Q: What are the target and the starting design, and how do they fit together?

A: The target is an LXG domain-containing protein from Ligilactobacillus: MRRVNVNQYLGAINNVLDSTQKMSAKMDPYFNIFRSALNDDEEIEAEDYQATQVSFGEGVKQYQTNLTTLEKAQAPAQLIGVHRNLIAHYREFVKGCEAMNASIDYQDHQVDRKQFDAAEKAQETAMDKVNRSVQKIIRGLHLA

The binder is an antibody Fv, numbered sequentially along each chain: VH: EVQLQESGPSLVKPSQTLSLTCSVTGDPKLLDAWSWIRKFPGNKLEYMGYISFSGNTQYHPSLKSRISITRDTSKNQYYLQLNSVTTEDTATYYCASYNLDVWGAGTTVTVSS VL: DIVLTQSPATLSVTPGDSVSLSCRASQSIKKFLHWYQQKSHESPRLLIKYAKVLESGIPSRFSGSGSGTDFTLSINSVETEDFGMYFCQQSIGDVLTFGGGTKLEIK

The two are predicted to dock like this:
């Protein structure tokens, strides 16, 4: 059995976590603008649709790259099962982000509220599962 | 609900290193990042920097040569070190969430001989 | 660095008055402007995020408006617990900065 480089594996996990956090922070302003306007039945300005399209487009692309990084990472033998769960949950997160982006009609300045709300919940649920899988990986590597 | 609390010495001598601890309790999310902010006498607020869960940091450029933010994720503790302090570093120091929506109570540090 | 200029520095009012606090940015920060309240011996409290989004738990007498460089925090019918310092903060620049503050005090 070929030995897995634990440092390379942790590096891949840390890169995915860090880029996810940074991208989420960059997207958060636009999410809050849309969530607030939807809650208050307010119109969303054309410049906010344009800025959100750029931000969410970049976000989805980054999250898809992160998923590929997880899929290519070589987990230690004792963690292969947990790592597969991490991949599955991160894929759910990416799908939630894609669904939220698709809920916004950037051309006609309309939002499918039902799809937007469902996508938000899907992202939250998936990220909770990602967090739990990462905690299991950290414990399995005895990183205290 | 996340809670933050700063701890450390209230008095530090000039040229020494100021060391503070931020303890995070409640149910913090794994991907959270944590910030340090200080308030000078005269009510001026300065953002000092942050640390992410993965240990990546970003510092205010004016502090970059003297500041270090580190973490112990097993303890949910985040640390500020500010080297070579002067009386102008006298301030109330806060830790806060990355988006600055949750703040600690603050700890006042006096730099004096 | 993006400079945030708050005016007035001090605003003296009677409870029940309606007031507006100004924050002006040295360059466009779009809607990436946030408002905080800080009472004596307390930590800052987020009131308004992204120029106009009211933070959960904040009374509806607080509201925010503006975009670009000119922003306003409004308090409709000031209550006695509202006296204290008010700060704006921008989050679009590489370096996060705060305004110099407005002190809201009893007349």
């Amino acid at each position: 059995m070929r030995r897995v480089n634990v440092n390379q594996y942790l590096g891949a996990i840390n890169n995915v976590l860090d880029s996810t956090q940074k991208m989420s922070a960059k997207m958060d302003p636009y999410f809050n603008i849309f969530r607030s306007a939807l809650n208050d039945d307010e119109e969303i300005e054309a410049e906010d649709y344009q800025a959100t399209q750029v931000s969410f487009g970049e976000g989805v692309k980054q999250y898809q790259t992160n998923l590929t990084t997880l899929e290519k990472a070589q987990a230690p033998a004792q963690l292969i099962g947990v790592h597969r769960n991490l991949i599955a949950h991160y894929r759910e997160f990416v799908k939630g982000c894609e669904a939220m982006n698709a809920s916004i009609d950037y051309q006609d300045h309309q939002v499918d509220r039902k799809q937007f709300d469902a996508a938000e919940k899907a992202q939250e649920t998936a990220m909770d599962k990602v967090n739990r899988s990462v905690q299991k990986i950290i414990r399995g590597l005895h990183l205290a | 609900e996340v809670q933050l609390q700063e701890s450390g010495p209230s008095l530090v001598k000039p040229s020494q290193t100021l060391s503070l601890t931020c303890s995070v309790t409640g149910d913090p999310k794994l991907l959270d990042a944590w910030s340090w902010i200080r308030k000078f006498p005269g009510n001026k607020l300065e953002y000092m920097g942050y640390i992410s869960f993965s240990g990546n940091t970003q510092y205010h450029p004016s502090l970059k040569s003297r500041i270090s933010i580190t973490r112990d994720t097993s303890k949910n503790q985040y640390y500020l070190q500010l080297n070579s302090v002067t009386t102008e570093d006298t301030a109330t120091y806060y830790c806060a969430s990355y988006n600055l929506d949750v703040w600690g109570a603050g700890t006042t540090v006096t730099v004096s001989s | 660095d993006i400079v945030l200029t708050q005016s007035p520095a001090t605003l003296s009012v009677t409870p029940g008055d309606s007031v507006s606090l100004s924050c002006r940015a040295s360059q466009s920060i779009k809607k990436f402007l946030h408002w905080y309240q800080q009472k004596s011996h307390e930590s800052p409290r987020l009131l308004i995020k992204y120029a106009k989004v009211l933070e959960s738990g904040i009374p509806s007498r607080f509201s925010g408006s503006g975009s670009g460089t000119d922003f306003t925090l409004s308090i409709n019918s000031v209550e006695t617990e509202d006296f204290g310092m008010y700060f704006c903060q921008q989050s679009i620049g590489d370096v996060l900065t705060f305004g110099g503050g407005t002190k809201l005090e009893i007349k």

All structures and outcomes here are model predictions, and experiments might disagree. The antibody lies across a mostly helical surface. Heavy-chain L30, L31 and F53 cover a largely hydrophobic patch around target L17, M127 and V134, while heavy-chain S52, S54 and N56 hydrogen-bond to target D18. Light-chain F32 and Y50 rest against target P29, and light-chain K31 and K52 form salt bridges with acidic residues.

Q: What does heavy-chain S54G + N56S + light-chain V53I do?

A: Predicted binding is stronger, and this candidate becomes the parent sequence. In CDR-L2, valine only grazes target N32 and S36, whereas the longer isoleucine settles against both and I33. The CDR-H2 mutations give up their hydrogen bonds to target D18. Better light-chain packing may outweigh that loss, but no mutation is tested alone.

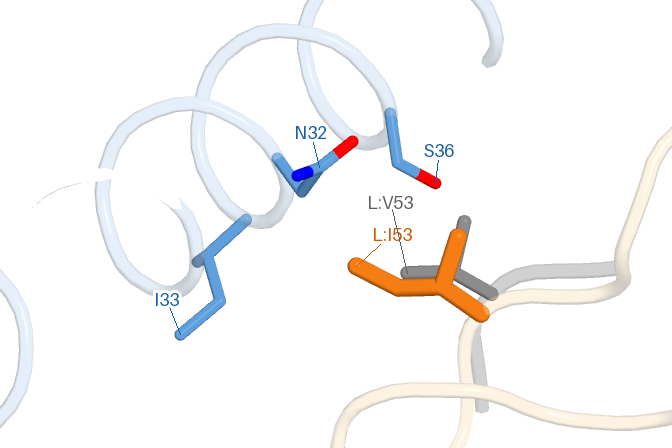
Light-chain V53I beside target N32, I33 and S36, with the old side chain gray, the new one orange and target residues blue. The close-ups each come from a single predicted structure, whose polar contacts are dashed; a bond that most other predictions lack is treated as absent in the text.

Q: What about heavy-chain L31F?

A: It is predicted to be neutral, so the parent sequence stays. This CDR-H1 leucine touches target L17, T20 and M127, and phenylalanine also reaches V130 and N131. The ring seems to fit, though its added contact brings no clear gain.

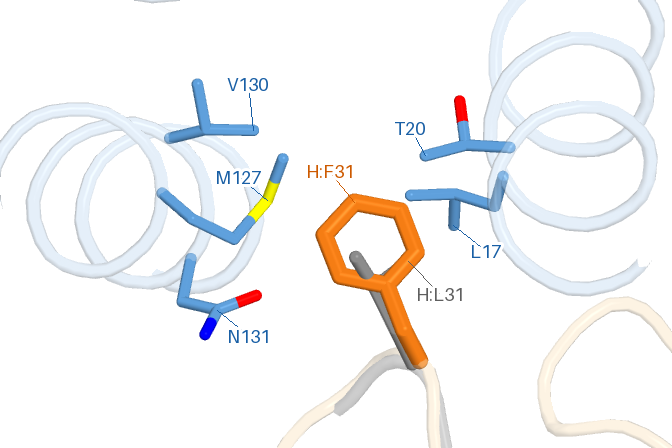
Heavy-chain L31F with target L17, T20, M127, V130 and N131.

Q: And heavy-chain Y98K?

A: Computed binding is about the same, and Y98 is kept. The CDR-H3 tyrosine leans on target A25, while lysine only brushes Q21 and A25, suggesting that the ring contributes little.

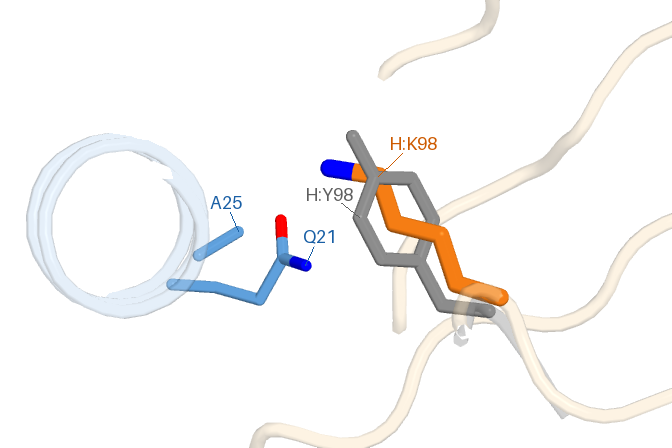
Heavy-chain Y98K near target Q21 and A25.

Q: How does heavy-chain L30E + G55A + light-chain Y50E fare?

A: Predicted affinity falls sharply, and the candidate cannot be placed reliably. In the parent sequence, heavy-chain L30 lies against target N131 and V134, heavy-chain G55 skims D18, and light-chain Y50 hydrogen-bonds to D28. Glutamates beside hydrophobic V134 and acidic D28 are both plausible liabilities.

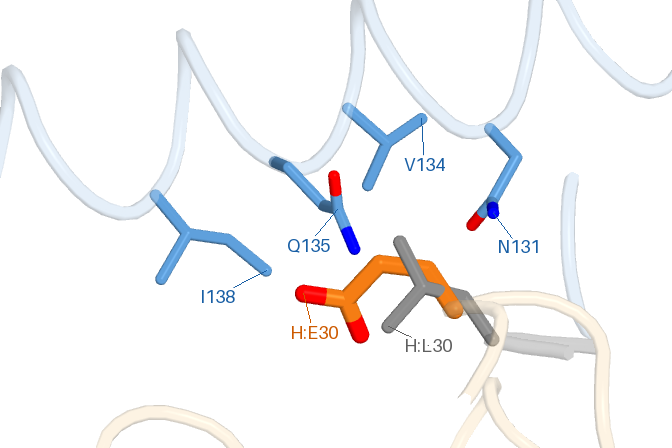
Heavy-chain L30E with target N131, V134, Q135 and I138.

Q: What happens with heavy-chain G54Y + Y98P + light-chain F32A?

A: Computed binding goes down steeply, with no trustworthy placement. Tyrosine may crowd target N14 and D18, proline may distort CDR-H3, and alanine removes the light-chain ring that meets target P29 and Y30. These effects cannot be separated.

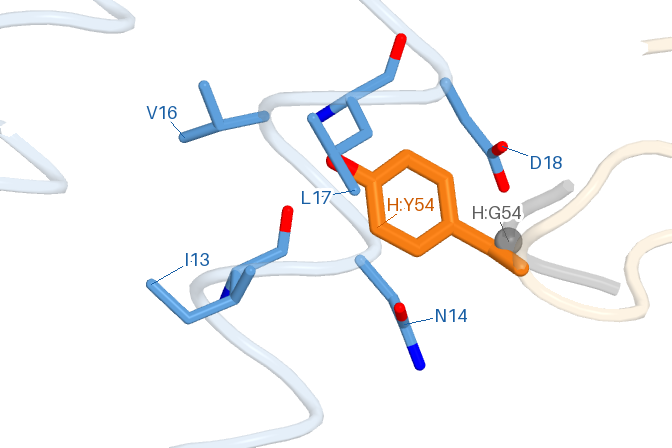
Heavy-chain G54Y laid onto the parent's pose, near target N14, L17 and D18.

Q: And heavy-chain L31M + F53L + light-chain Y50G?

A: This is predicted to destabilize the complex. Methionine keeps target T20 and M127 and gains a backbone hydrogen bond to Q21, but loses L17. Heavy-chain L53 barely reaches target L17, which phenylalanine covers along with I138. Glycine abandons target D28, P29 and N32, although light-chain K49 now leans on N32. Losing the aromatic rings is a likely cost.

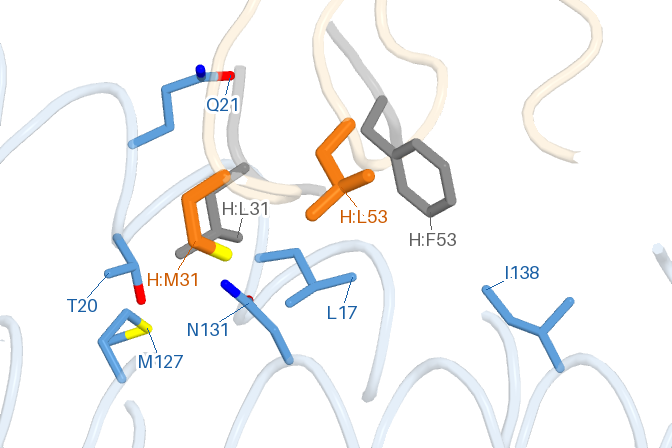
Heavy-chain L31M + F53L with target L17, T20, Q21, M127 and I138.

Q: What comes of heavy-chain Y50D + light-chain Y50V + I53R?

A: Predicted binding is far weaker, and the binding position is uncertain. Heavy-chain Y50 only grazes target K22, but valine removes the light-chain tyrosine's hydrogen-bonding group, and arginine brings charge where isoleucine meets target I33. Any of the changes could be responsible.

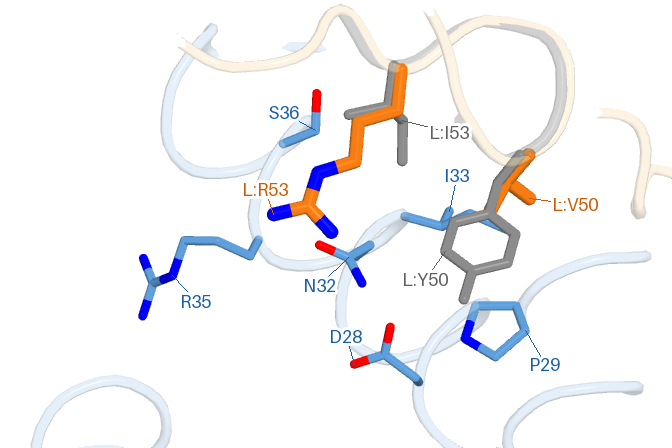
Light-chain Y50V + I53R laid onto the parent's pose, near target D28, P29, N32, I33 and S36.

Q: What does heavy-chain L30I do?

A: Predicted affinity rises greatly, making this the new parent sequence. Leucine touches target N131 and V134. Isoleucine keeps both, adds L17, M127 and V130, and makes a backbone hydrogen bond to N131. The two are isomers, so shape probably matters: branching next to the backbone may seat CDR-H1 more snugly in the hydrophobic patch.

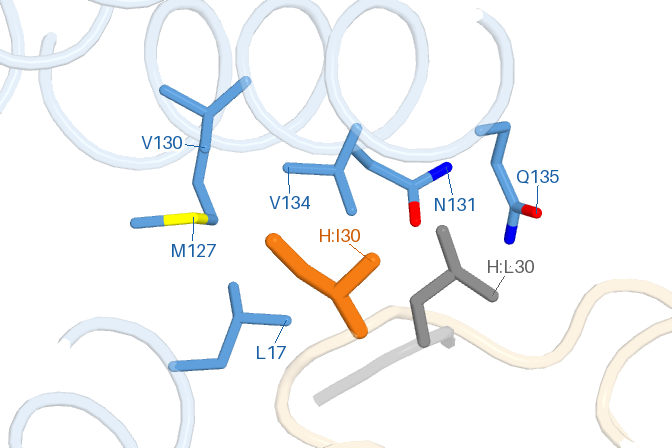
Heavy-chain L30I with target L17, M127, V130, N131 and V134.

Q: How about heavy-chain A33L?

A: It is predicted to be deleterious. Alanine scarcely touches target Q21, whereas leucine presses against it, and the heavy-chain L31 backbone gains a hydrogen bond to Q21. Those gains do not explain the decline, though space may be tight.

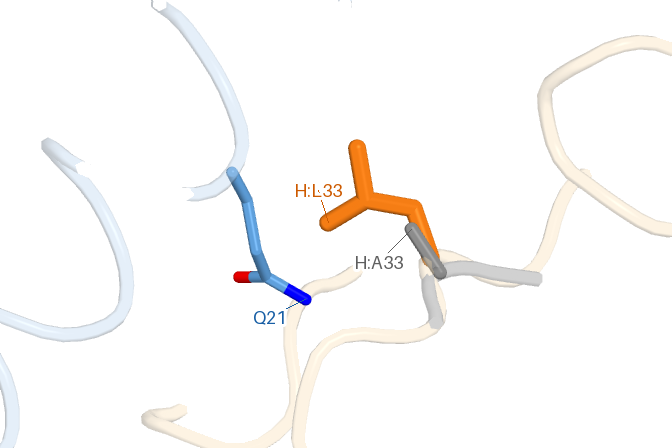
Heavy-chain A33L beside target Q21.

Q: And heavy-chain S56W?

A: Computed binding drops a long way. Serine now sits against target D18, and tryptophan contacts both D18 and K22. A bulky, mostly nonpolar ring may hinder these charged residues from reaching water or polar partners.

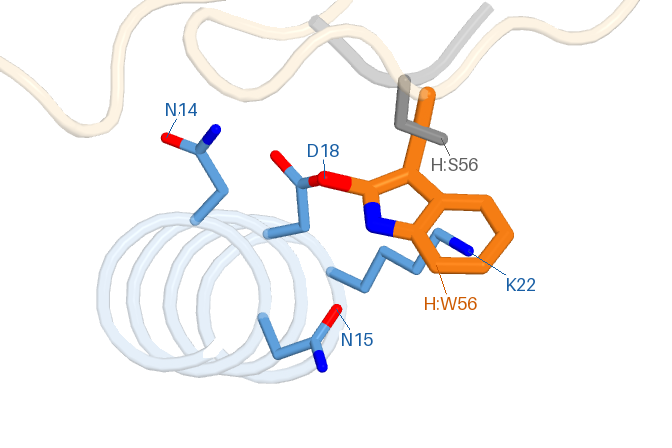
Heavy-chain S56W near target D18 and K22.

Q: What about light-chain K30S?

A: Predicted affinity is essentially unchanged, and the mutation is not kept. Neither side chain at this CDR-L1 position makes lasting contact with the target.

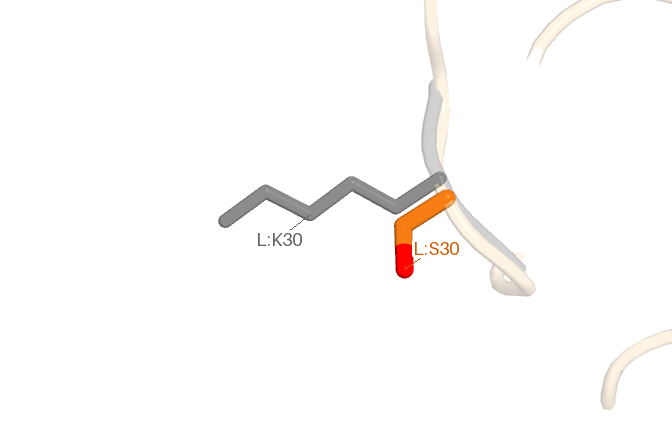
Light-chain K30S, with no target residue close enough to draw.

Q: How does heavy-chain A33Y turn out?

A: It is predicted to destabilize the complex severely. Unlike alanine, tyrosine lies firmly against target Q21 and hydrogen-bonds to the backbone of K22. As with leucine, added contact accompanies a poorer prediction, suggesting that this position needs a small residue.

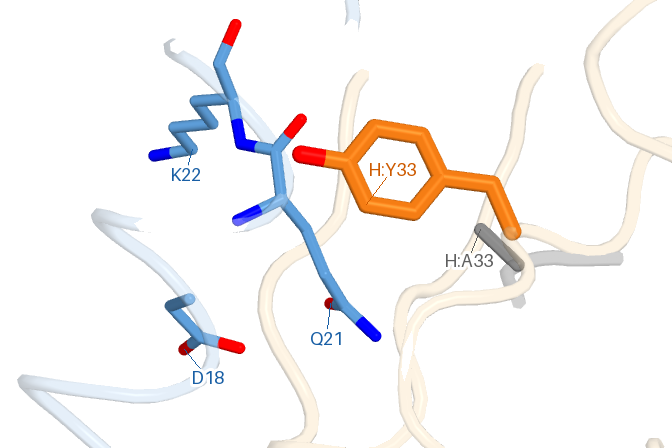
Heavy-chain A33Y with target D18, Q21 and K22.

Q: And heavy-chain G54T + light-chain K49R + Y50R?

A: Predicted binding is much weaker, and no dependable arrangement emerges. Threonine adds bulk near target D18, while the arginines replace a framework lysine that hydrogen-bonds to target N32 and the tyrosine covering P29. Arginine could in principle pair with target D28, but this combination shows no benefit.

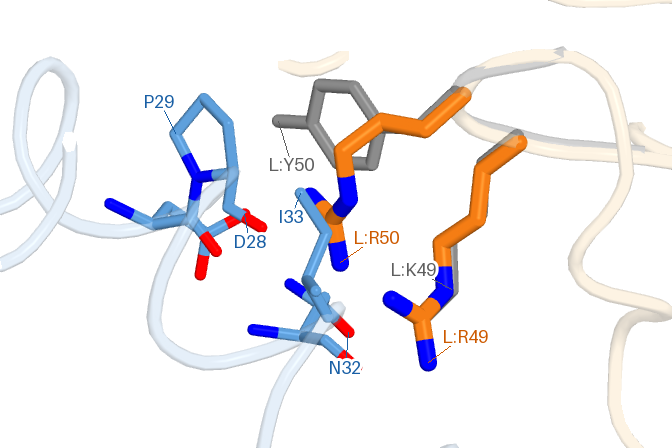
Light-chain K49R + Y50R laid onto the parent's pose, near target D28, P29, N32 and I33.

Q: What follows from heavy-chain I30Y + L31T + S56R?

A: Predicted affinity falls heavily. Tyrosine keeps target N131 and V134 and adds Q135, but loses L17, M127 and V130. Threonine holds T20 while losing Q21 and M127. Arginine touches D18 without forming a salt bridge, and light-chain Y50 gains packing against D28. Uncovering the hydrophobic patch is a plausible cause.

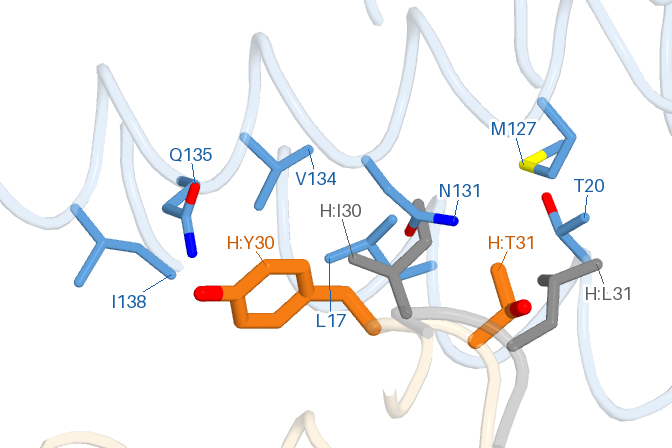
Heavy-chain I30Y + L31T with target L17, T20, M127, N131, V134 and Q135.

Q: What about heavy-chain K29S + I30V + L31F?

A: The combination is predicted to be beneficial and becomes the parent sequence. Serine largely withdraws from target N131. Valine retains L17, V134 and the backbone hydrogen bond to N131, while giving up M127 and V130, both of which phenylalanine covers. Since L31F is predicted to be neutral beside L30, its smaller neighbour may now give it room, though K29S could also contribute.

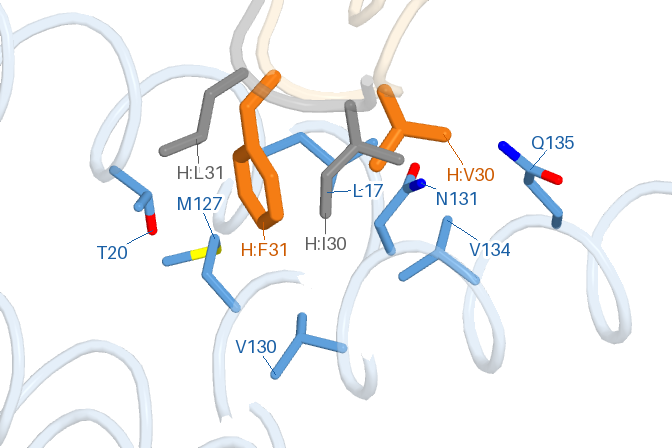
Heavy-chain I30V + L31F with target L17, T20, M127, V130, N131 and V134.

Q: And heavy-chain F31Y + S52E + light-chain K30G?

A: Computed binding goes down markedly, and the antibody sits differently. Tyrosine leaves the hydrophobic patch for target K121. Glutamate trades serine's hydrogen bond to target D18 for salt bridges with R132 and K136, perhaps because D18 repels it. Light-chain position 30 stays out of contact.

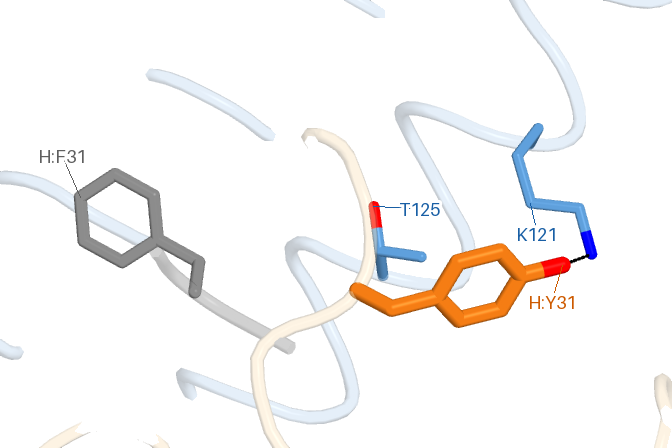
Heavy-chain F31Y near target K121 and T125, with the old binder laid onto the new pose.

Q: Which design is best overall?

A: It carries heavy-chain K29S + L30V + L31F + S54G + N56S + light-chain V53I. Its predicted binding is far stronger than the starting design's, and its interface is confidently modelled: VH: EVQLQESGPSLVKPSQTLSLTCSVTGDPSVFDAWSWIRKFPGNKLEYMGYISFGGSTQYHPSLKSRISITRDTSKNQYYLQLNSVTTEDTATYYCASYNLDVWGAGTTVTVSS VL: DIVLTQSPATLSVTPGDSVSLSCRASQSIKKFLHWYQQKSHESPRLLIKYAKILESGIPSRFSGSGSGTDFTLSINSVETEDFGMYFCQQSIGDVLTFGGGTKLEIK

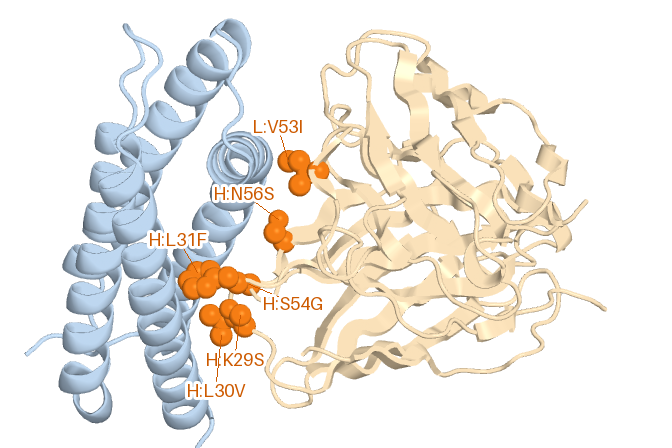
The final complex, with the target pale blue, the binder pale orange and side chains that differ from the start as orange spheres.

Q: What does this target want from a binder?

A: The predictions favor close hydrophobic coverage of target L17, M127, V130 and V134, using isoleucine or valine at heavy-chain 30, leucine or phenylalanine at 31, and phenylalanine at 53. Near target D18, Q21 and K22, they favor small residues: heavy-chain A33, S52, G54 and S56.

The best design also keeps light-chain F32 and Y50 against target P29, with Y50 hydrogen-bonded to D28 and light-chain K49 and I53 at N32. Every candidate replacing light-chain Y50 has weaker predicted binding, though always alongside other mutations. Salt bridges join light-chain K31 to target E45 and D48, light-chain K52 to E42, and heavy-chain D27 to R132, but their importance is untested.

The predictions argue against bulk at heavy-chain 33 and 56, even when it adds contacts, and less directly against charge in the hydrophobic patch or acidic residues facing target D18 and D28.